# Side-chain swaps in a minibinder for integration host factor subunit alpha

Target, bacterial integration host factor subunit alpha: MTGDTITRAQLSEAVYEEVGLSRNESADLVEAVLEEMVNALSDGETVKISSFGSFSIRQKSQRMGRNPKTGEEVPILPRKVIIFKPSHVLKNRINTKT

Starting minibinder, 85 residues: SNPIDQIAEVVVNAIAAAKTPEQKKIARIGLLFVYLIAMIRIAKRKGDMELKRELEKMRDELNKNGNPDVKKLREYIRRVLRLLQ

Folding the sequences together gives this model.
């Protein structure tokens, strides 16, 4: 939960450093890329990344969540969940982070 | 967390988990593939078929040798961002 803003910032920093875009351009790219990946997966596509892994979607049942600001339990409607399957080279690291 | 953050977290965690030089290279290349796949989709949706073909060529070259032309990548990214404006 606390890593969401940090992870986007980390991706944006990597673009800035590796590609040499401005910081604003880097942030805009990261947002656009992540949104487009969500769109692709929502359309039923599997996003395969050679030697790295693949992203796909599986639908999950309704469950209960908690509003972090109020602490109240609220229902989370059925929604698609992103599944990442790592490549053979990365399996060791992914098995320790789920 | 929302789907955008789930994808970002998976990518960052895979990069952070890379310890060996080979794993680090694969993680870096994987991140570049994420950008290319998304940008190809955007170019297609926005009707810039020349950019789509150029991005697909860069994706294929990255798959073969792992080193993109950074100057061209920067130019392609800026074209994508203009398409989104």
């Amino acid at each position: 939960m606390t890593g969401d803003t940090i992870t986007r910032a980390q991706l944006s920093e990597a673009v800035y450093e590796e590609v040499g875009l401005s910081r604003n351009e880097s942030a805009d790219l990261v947002e656009a890329v992540l949104e487009e990946m969500v769109n692709a997966l929502s359309d039923g596509e599997t996003v395969k990344i050679s030697s790295f892994g693949s992203f796909s979607i599986r639908q999950k049942s309704q469950r209960m969540g908690r509003n972090p600001k109020t602490g109240e339990e609220v229902p989370i409607l059925p929604r698609k969940v992103i599944i990442f399957k790592p490549s053979h080279v990365l399996k060791n690291r992914i098995n320790t982070k789920t | 967390s929302n789907p955008i953050d789930q994808i970002a977290e998976v990518v960052v965690n895979a990069i952070a988990a890379a310890k060996t030089p080979e794993q680090k290279k694969i993680a870096r290349i994987g991140l570049l593939f994420v950008y290319l796949i998304a940008m190809i989709r955007i170019a297609k949706r926005k009707g810039d078929m020349e950019l789509k073909r150029e991005l697909e060529k860069m994706r294929d070259e990255l798959n073969k040798n792992g080193n993109p032309d950074v100057k061209k990548l920067r130019e392609y990214i800026r074209r994508v961002l203009r398409l989104l404006q």

All structures and binding effects described here were computed, and none was measured.

## The site

Binder helix 1 lay on a hydrophobic patch around target Leu34, Met37, Phe55 and Ile82. Helix 2 crossed target Val33 and Ile49 and reached an acidic cluster, target Glu36, Asp43 and Glu45. Helix 4 covered target Val19 and Leu21.

Each round altered the template, meaning the best design so far. Residues belong to the binder unless marked as the target's.

## Helix 1 and the acidic cluster

Round 1 made Val10Thr, where valine rested on target Phe55 and Phe84. Our calculations indicated that the swap was neutral toward complex formation, and it was not kept. Threonine touched both rings too, probably because it shares valine's branched shape.

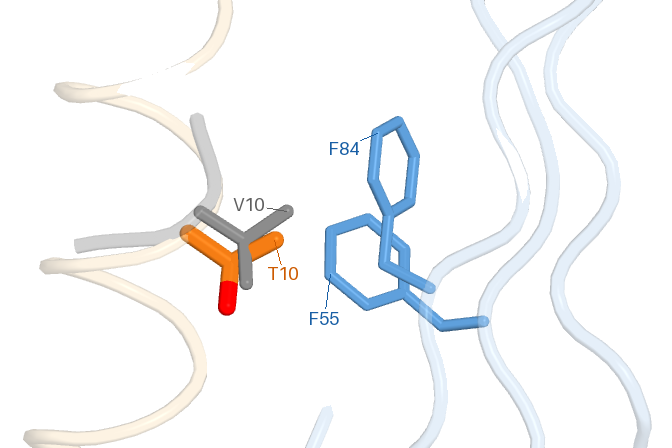
Val10Thr beside target Phe55 and Phe84, with the old side chain gray, the new one orange and target residues blue. The close-ups each come from a single predicted structure, whose polar contacts are dashed; the text goes by what most predictions agree on, which may be fewer bonds.

Round 2 paired Asp5Glu with Lys19Asn. Asp5 formed a salt bridge with target Arg8 beside the like-charged target Asp4, while Lys19, in a loop, had no lasting contact. For this variant, we'd expect binding on par with the template's, so the template stayed. Glu5 added a hydrogen bond to target Thr7 and kept the bridge, suggesting that either acid served.

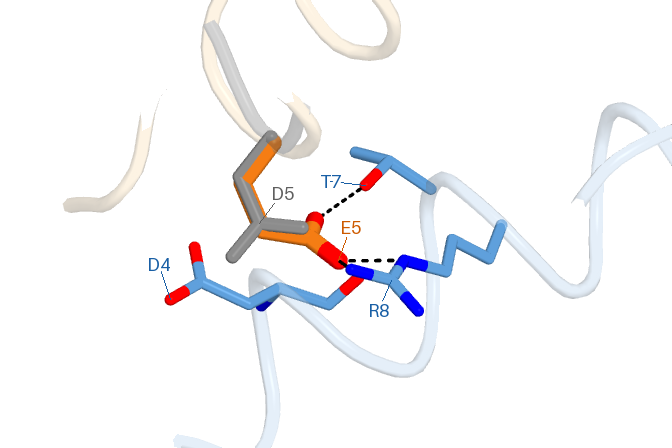
Asp5Glu with target Asp4, Thr7 and Arg8.

Round 3 combined Gln23Arg and Arg41Leu on helix 2. Gln23 hydrogen-bonded to the backbone of target Val89 and touched target Arg93, while Arg41 formed salt bridges across the acidic cluster. The predicted outcome for engagement of the target was a loss, and both were dropped. Arg23 lay against target Arg93 and Thr96 without the hydrogen bond, and Leu41 merely touched target Glu36. Lost charge pairing was a likely cause, though neither swap was tried alone.

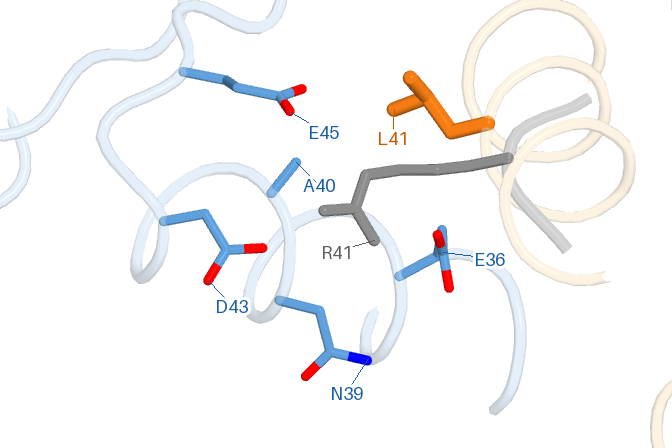
Arg41Leu with target Glu36, Ala40, Asp43 and Glu45.

Round 4 tried Ala38Lys, where the helix 2 alanine sat against target Val33 and Glu36. With this swap, the binder was expected to bind far less tightly, and alanine stayed. The complex could not be modelled reliably, leaving the new contacts unknown. Lysine may have been too long for a space that suited a methyl group.

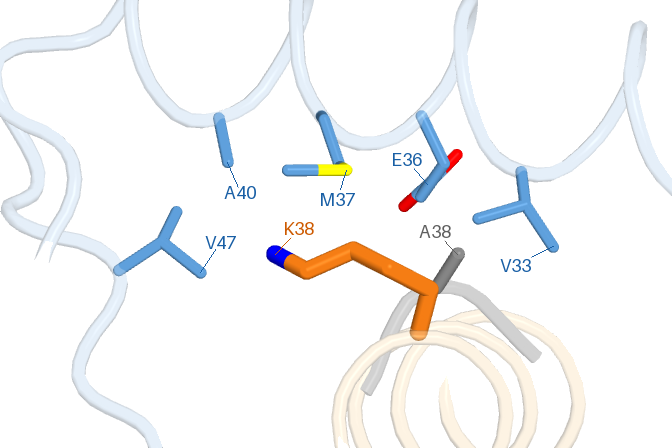
Ala38Lys with target Val33, Glu36 and Met37.

## Helices 1 and 2 and the loop between them

Round 5 made Lys19Glu at the loop position that lacked a steady partner. Honestly, the modelled mutant looked like a wash, and it was set aside. Glutamate found no partner either, which probably explained why lysine, asparagine and glutamate were all tolerated.

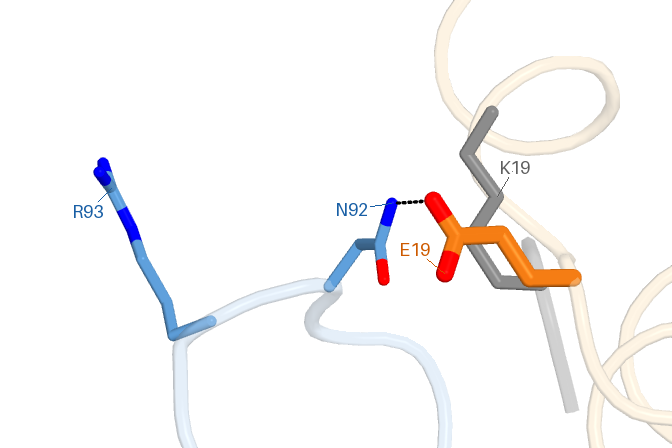
Lys19Glu with target Asn92 and Arg93.

Round 6 tested Asp5His, replacing the acid paired with target Arg8. Our calculations indicated that this disfavored complex formation, so aspartate remained. His5 hydrogen-bonded to target Asp4 but made no salt bridge, and Ile7 lost touch with target Leu34 and Val38. Since glutamate had been tolerated, negative charge seemed to matter here.

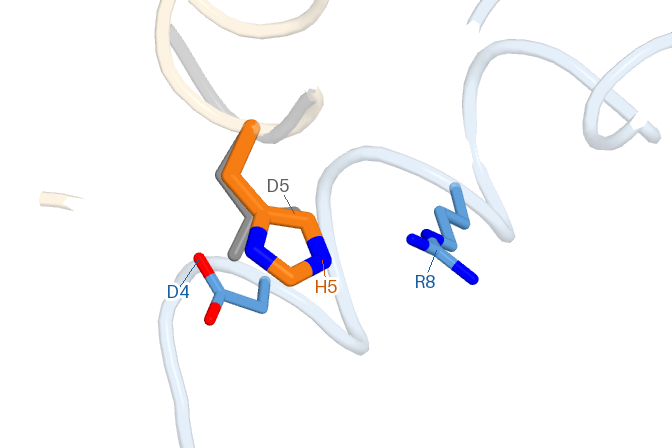
Asp5His with target Asp4 and Arg8.

Round 7 introduced Ala27Val on helix 2, where alanine grazed target Phe52. We'd expect this variant to bind about as well as the template, which was retained. Valine only brushed target Phe52 and Leu90, apparently burying too little surface to help.

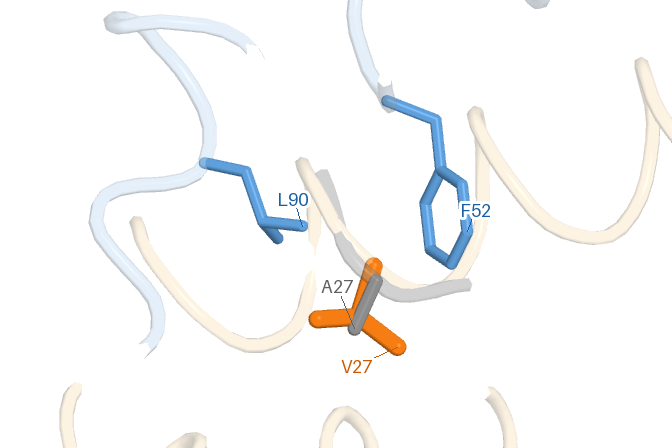
Ala27Val with target Phe52 and Leu90.

Round 8 made Gln6Ala on helix 1, where glutamine just reached target Ile82. The computed outcome for target engagement was essentially no change, and glutamine stayed. Alanine made a similarly faint contact, so the longer side chain probably contributed little.

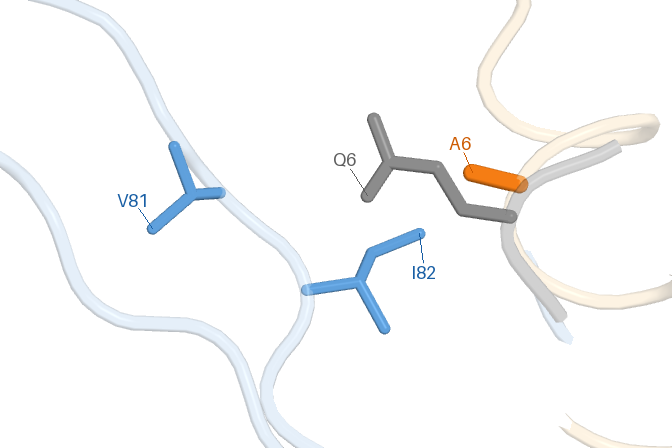
Gln6Ala with target Val81 and Ile82.

Round 9 combined Ile4Lys on helix 1 with Tyr35Ile on helix 2. Ile4 had touched target Leu34, Glu35 and Val38, and Tyr35 had touched target Val15 and Val33. With both swaps, the binder was expected to bind more tightly, and it became the template.

Lys4 still lay on target Leu34 and formed salt bridges with target Glu31 and Glu35, despite the nearby positive charge of target Arg8. Ile35 settled on target Leu29, and Leu31 reached target Ala14. Lysine's greasy stem and charged tip plausibly suited the edge of the hydrophobic patch, but either swap could have supplied the gain.

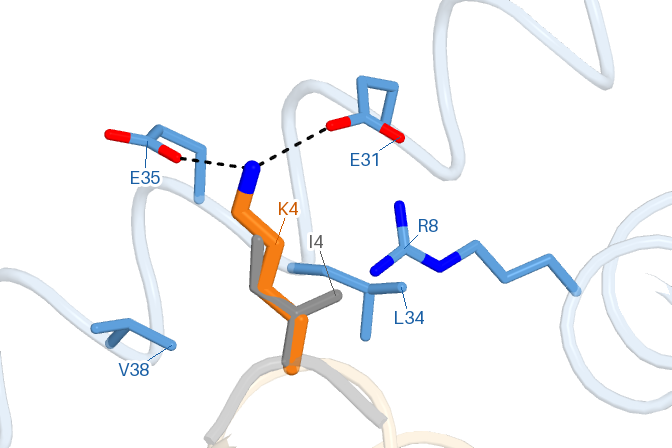
Ile4Lys with target Arg8, Glu31, Leu34, Glu35 and Val38.

## Along the target's helices

Round 10 tried Val70Tyr on helix 4, where valine leaned on target Val19. In the model, the mutant looked like a wash and was not adopted. Tyrosine kept that contact and hydrogen-bonded to target Glu18, a bond that may only have replaced one to water.

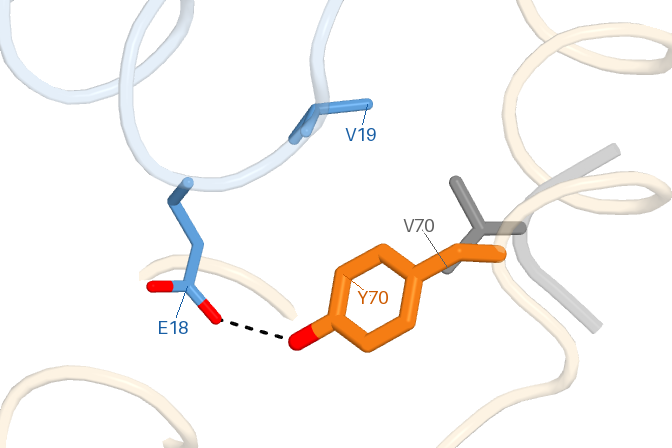
Val70Tyr with target Glu18 and Val19.

Round 11 paired Val12Ile with Ile35Leu. Val12, on helix 1, touched target Thr7, Gln10 and Leu11, and Ile35 touched target Leu29. Our calculations indicated that the pair was neutral toward complex formation, so neither was kept. Ile12 held target Gln10 and Leu11, while Leu35 spanned target Val15, Leu29 and Val33. Both positions seemed to accept a similar aliphatic residue, although opposing effects could have cancelled.

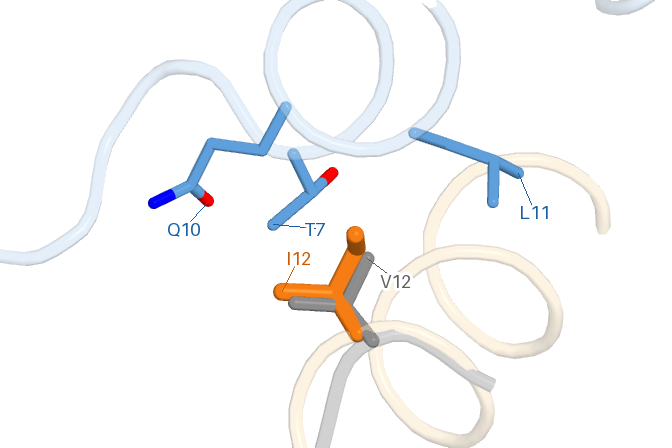
Val12Ile with target Thr7, Gln10 and Leu11.

Round 12 made Arg74Ile on helix 4. Arginine lay along target Val19, Gly20 and Leu21 and hydrogen-bonded to that valine's backbone. For this variant, we'd expect binding on par with the template's, and arginine stayed. Isoleucine lost the bond but still touched target Val19 and Leu21, suggesting that nonpolar contact sufficed.

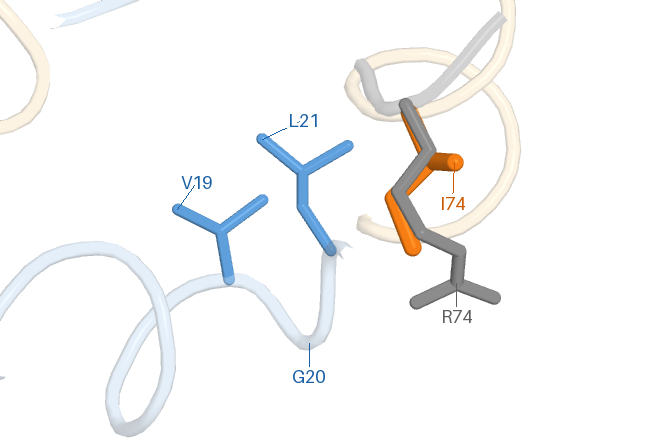
Arg74Ile with target Val19, Gly20 and Leu21.

## The target's strands and the surrounding rim

Round 13 combined Asp5Leu and Ile7Trp. Asp5 paired with target Arg8, and Ile7 nestled among target Leu34, Met37, Val38, Leu41, Phe55 and Ile82. The predicted outcome for engagement was a loss, and both were discarded. Leu5 could form no salt bridge, Trp7 missed target Val38 and Leu41, and neighboring Pro3 and Lys4 gave up some packing. The missing acid could explain this, as with histidine, so tryptophan's share remained uncertain.

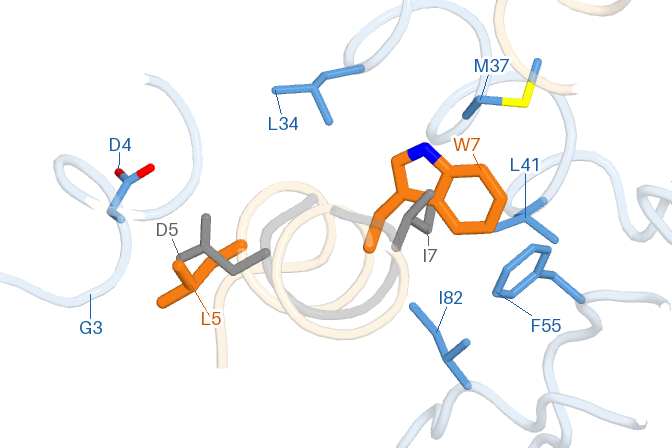
Ile7Trp and Asp5Leu with target Asp4, Leu34, Met37, Phe55 and Ile82.

Round 14 tested Phe33Asn on helix 2, where the ring rested on target Ile49 and Ser50. With this swap, the binder was expected to bind more tightly, and it became the template. Asn33 touched only target Ile49, and Gln23 gained a hydrogen bond to the backbone of target Arg93. However, Val34 and Ile37 shed some packing, and Arg41 lost its bridge to target Asp43. The contacts did not clearly explain the gain.

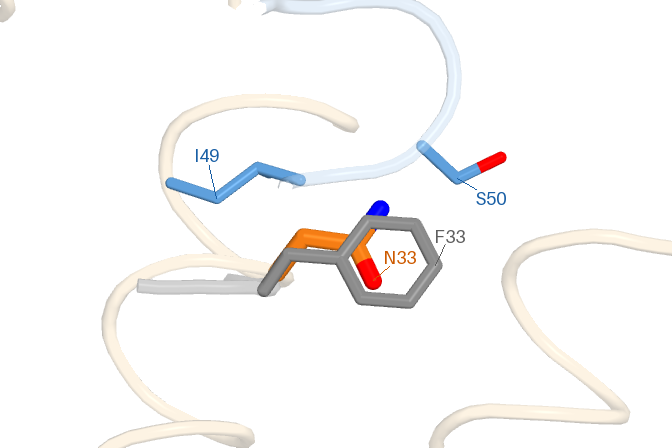
Phe33Asn with target Ile49 and Ser50.

Round 15 made Glu22Lys on helix 2, where glutamate formed a salt bridge with target Arg93. Honestly, the prediction looked like a wash, and glutamate stayed. Lysine made no lasting contact, so this bridge was probably dispensable.

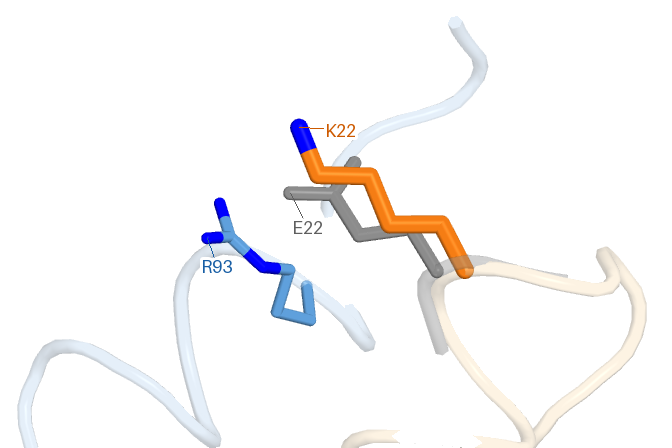
Glu22Lys with target Arg93.

Round 16 tried Ala38Arg, where alanine sat against target Val33. Our calculations indicated that the swap disfavored complex formation, and it was dropped. Arginine reached target Val33, Glu36 and Met37, but Asn33 left target Ile49, Arg41 left target Ala40, and Gln23 lost its bond to target Arg93. As with lysine, a long side chain probably unseated helix 2.

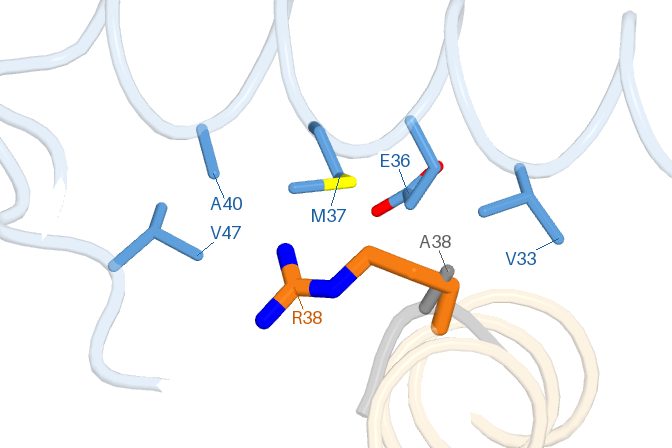
Ala38Arg with target Val33, Glu36, Met37 and Ala40.

Round 17 made Asn67Thr, at a loop position with no regular partner on the target. We'd expect this variant to bind much like the template, which was retained. Threonine also stayed clear of the target, the likely reason it mattered little.

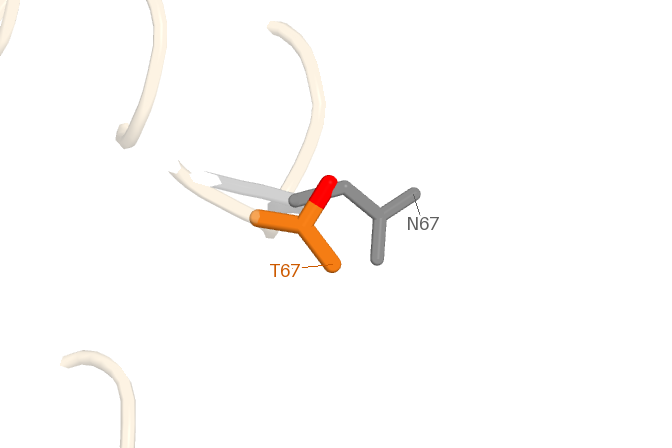
Asn67Thr, with no target residue near enough to draw.

## What the target wants at the interface

The best design came from round 14, carried Ile4Lys, Phe33Asn and Tyr35Ile, and was predicted to bind far better than the start.

Its sequence: SNPKDQIAEVVVNAIAAAKTPEQKKIARIGLLNVILIAMIRIAKRKGDMELKRELEKMRDELNKNGNPDVKKLREYIRRVLRLLQ

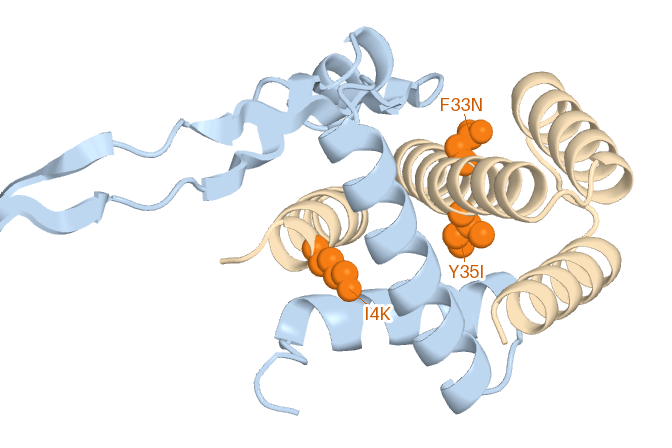
The whole final complex, with the target pale blue, the binder pale orange and side chains that differ from the start as orange spheres.

The predictions favored a binder with a largely aliphatic contact surface. Ile7, Val10, Val11 and Val12 covered the target's hydrophobic patch and its surroundings, Val34, Ile35 and Ile37 lined helix 2, and helix 4 lay over target Val19 and Leu21. Around that surface they favored an acid at position 5 facing target Arg8, a small residue at 38, and asparagine over phenylalanine at 33. Paired swaps also supported lysine at 4 near target Glu31 and Glu35, isoleucine or leucine at 35, and glutamine at 23 together with arginine at 41, which faced the acidic cluster.

The predictions argued against long, basic side chains at 38 and against removing the acid at 5. Leucine at 41 and tryptophan at 7 were suspect but never isolated. Swaps at loop positions 19 and 67, or at 6, 22, 27, 70 and 74, made little computed difference.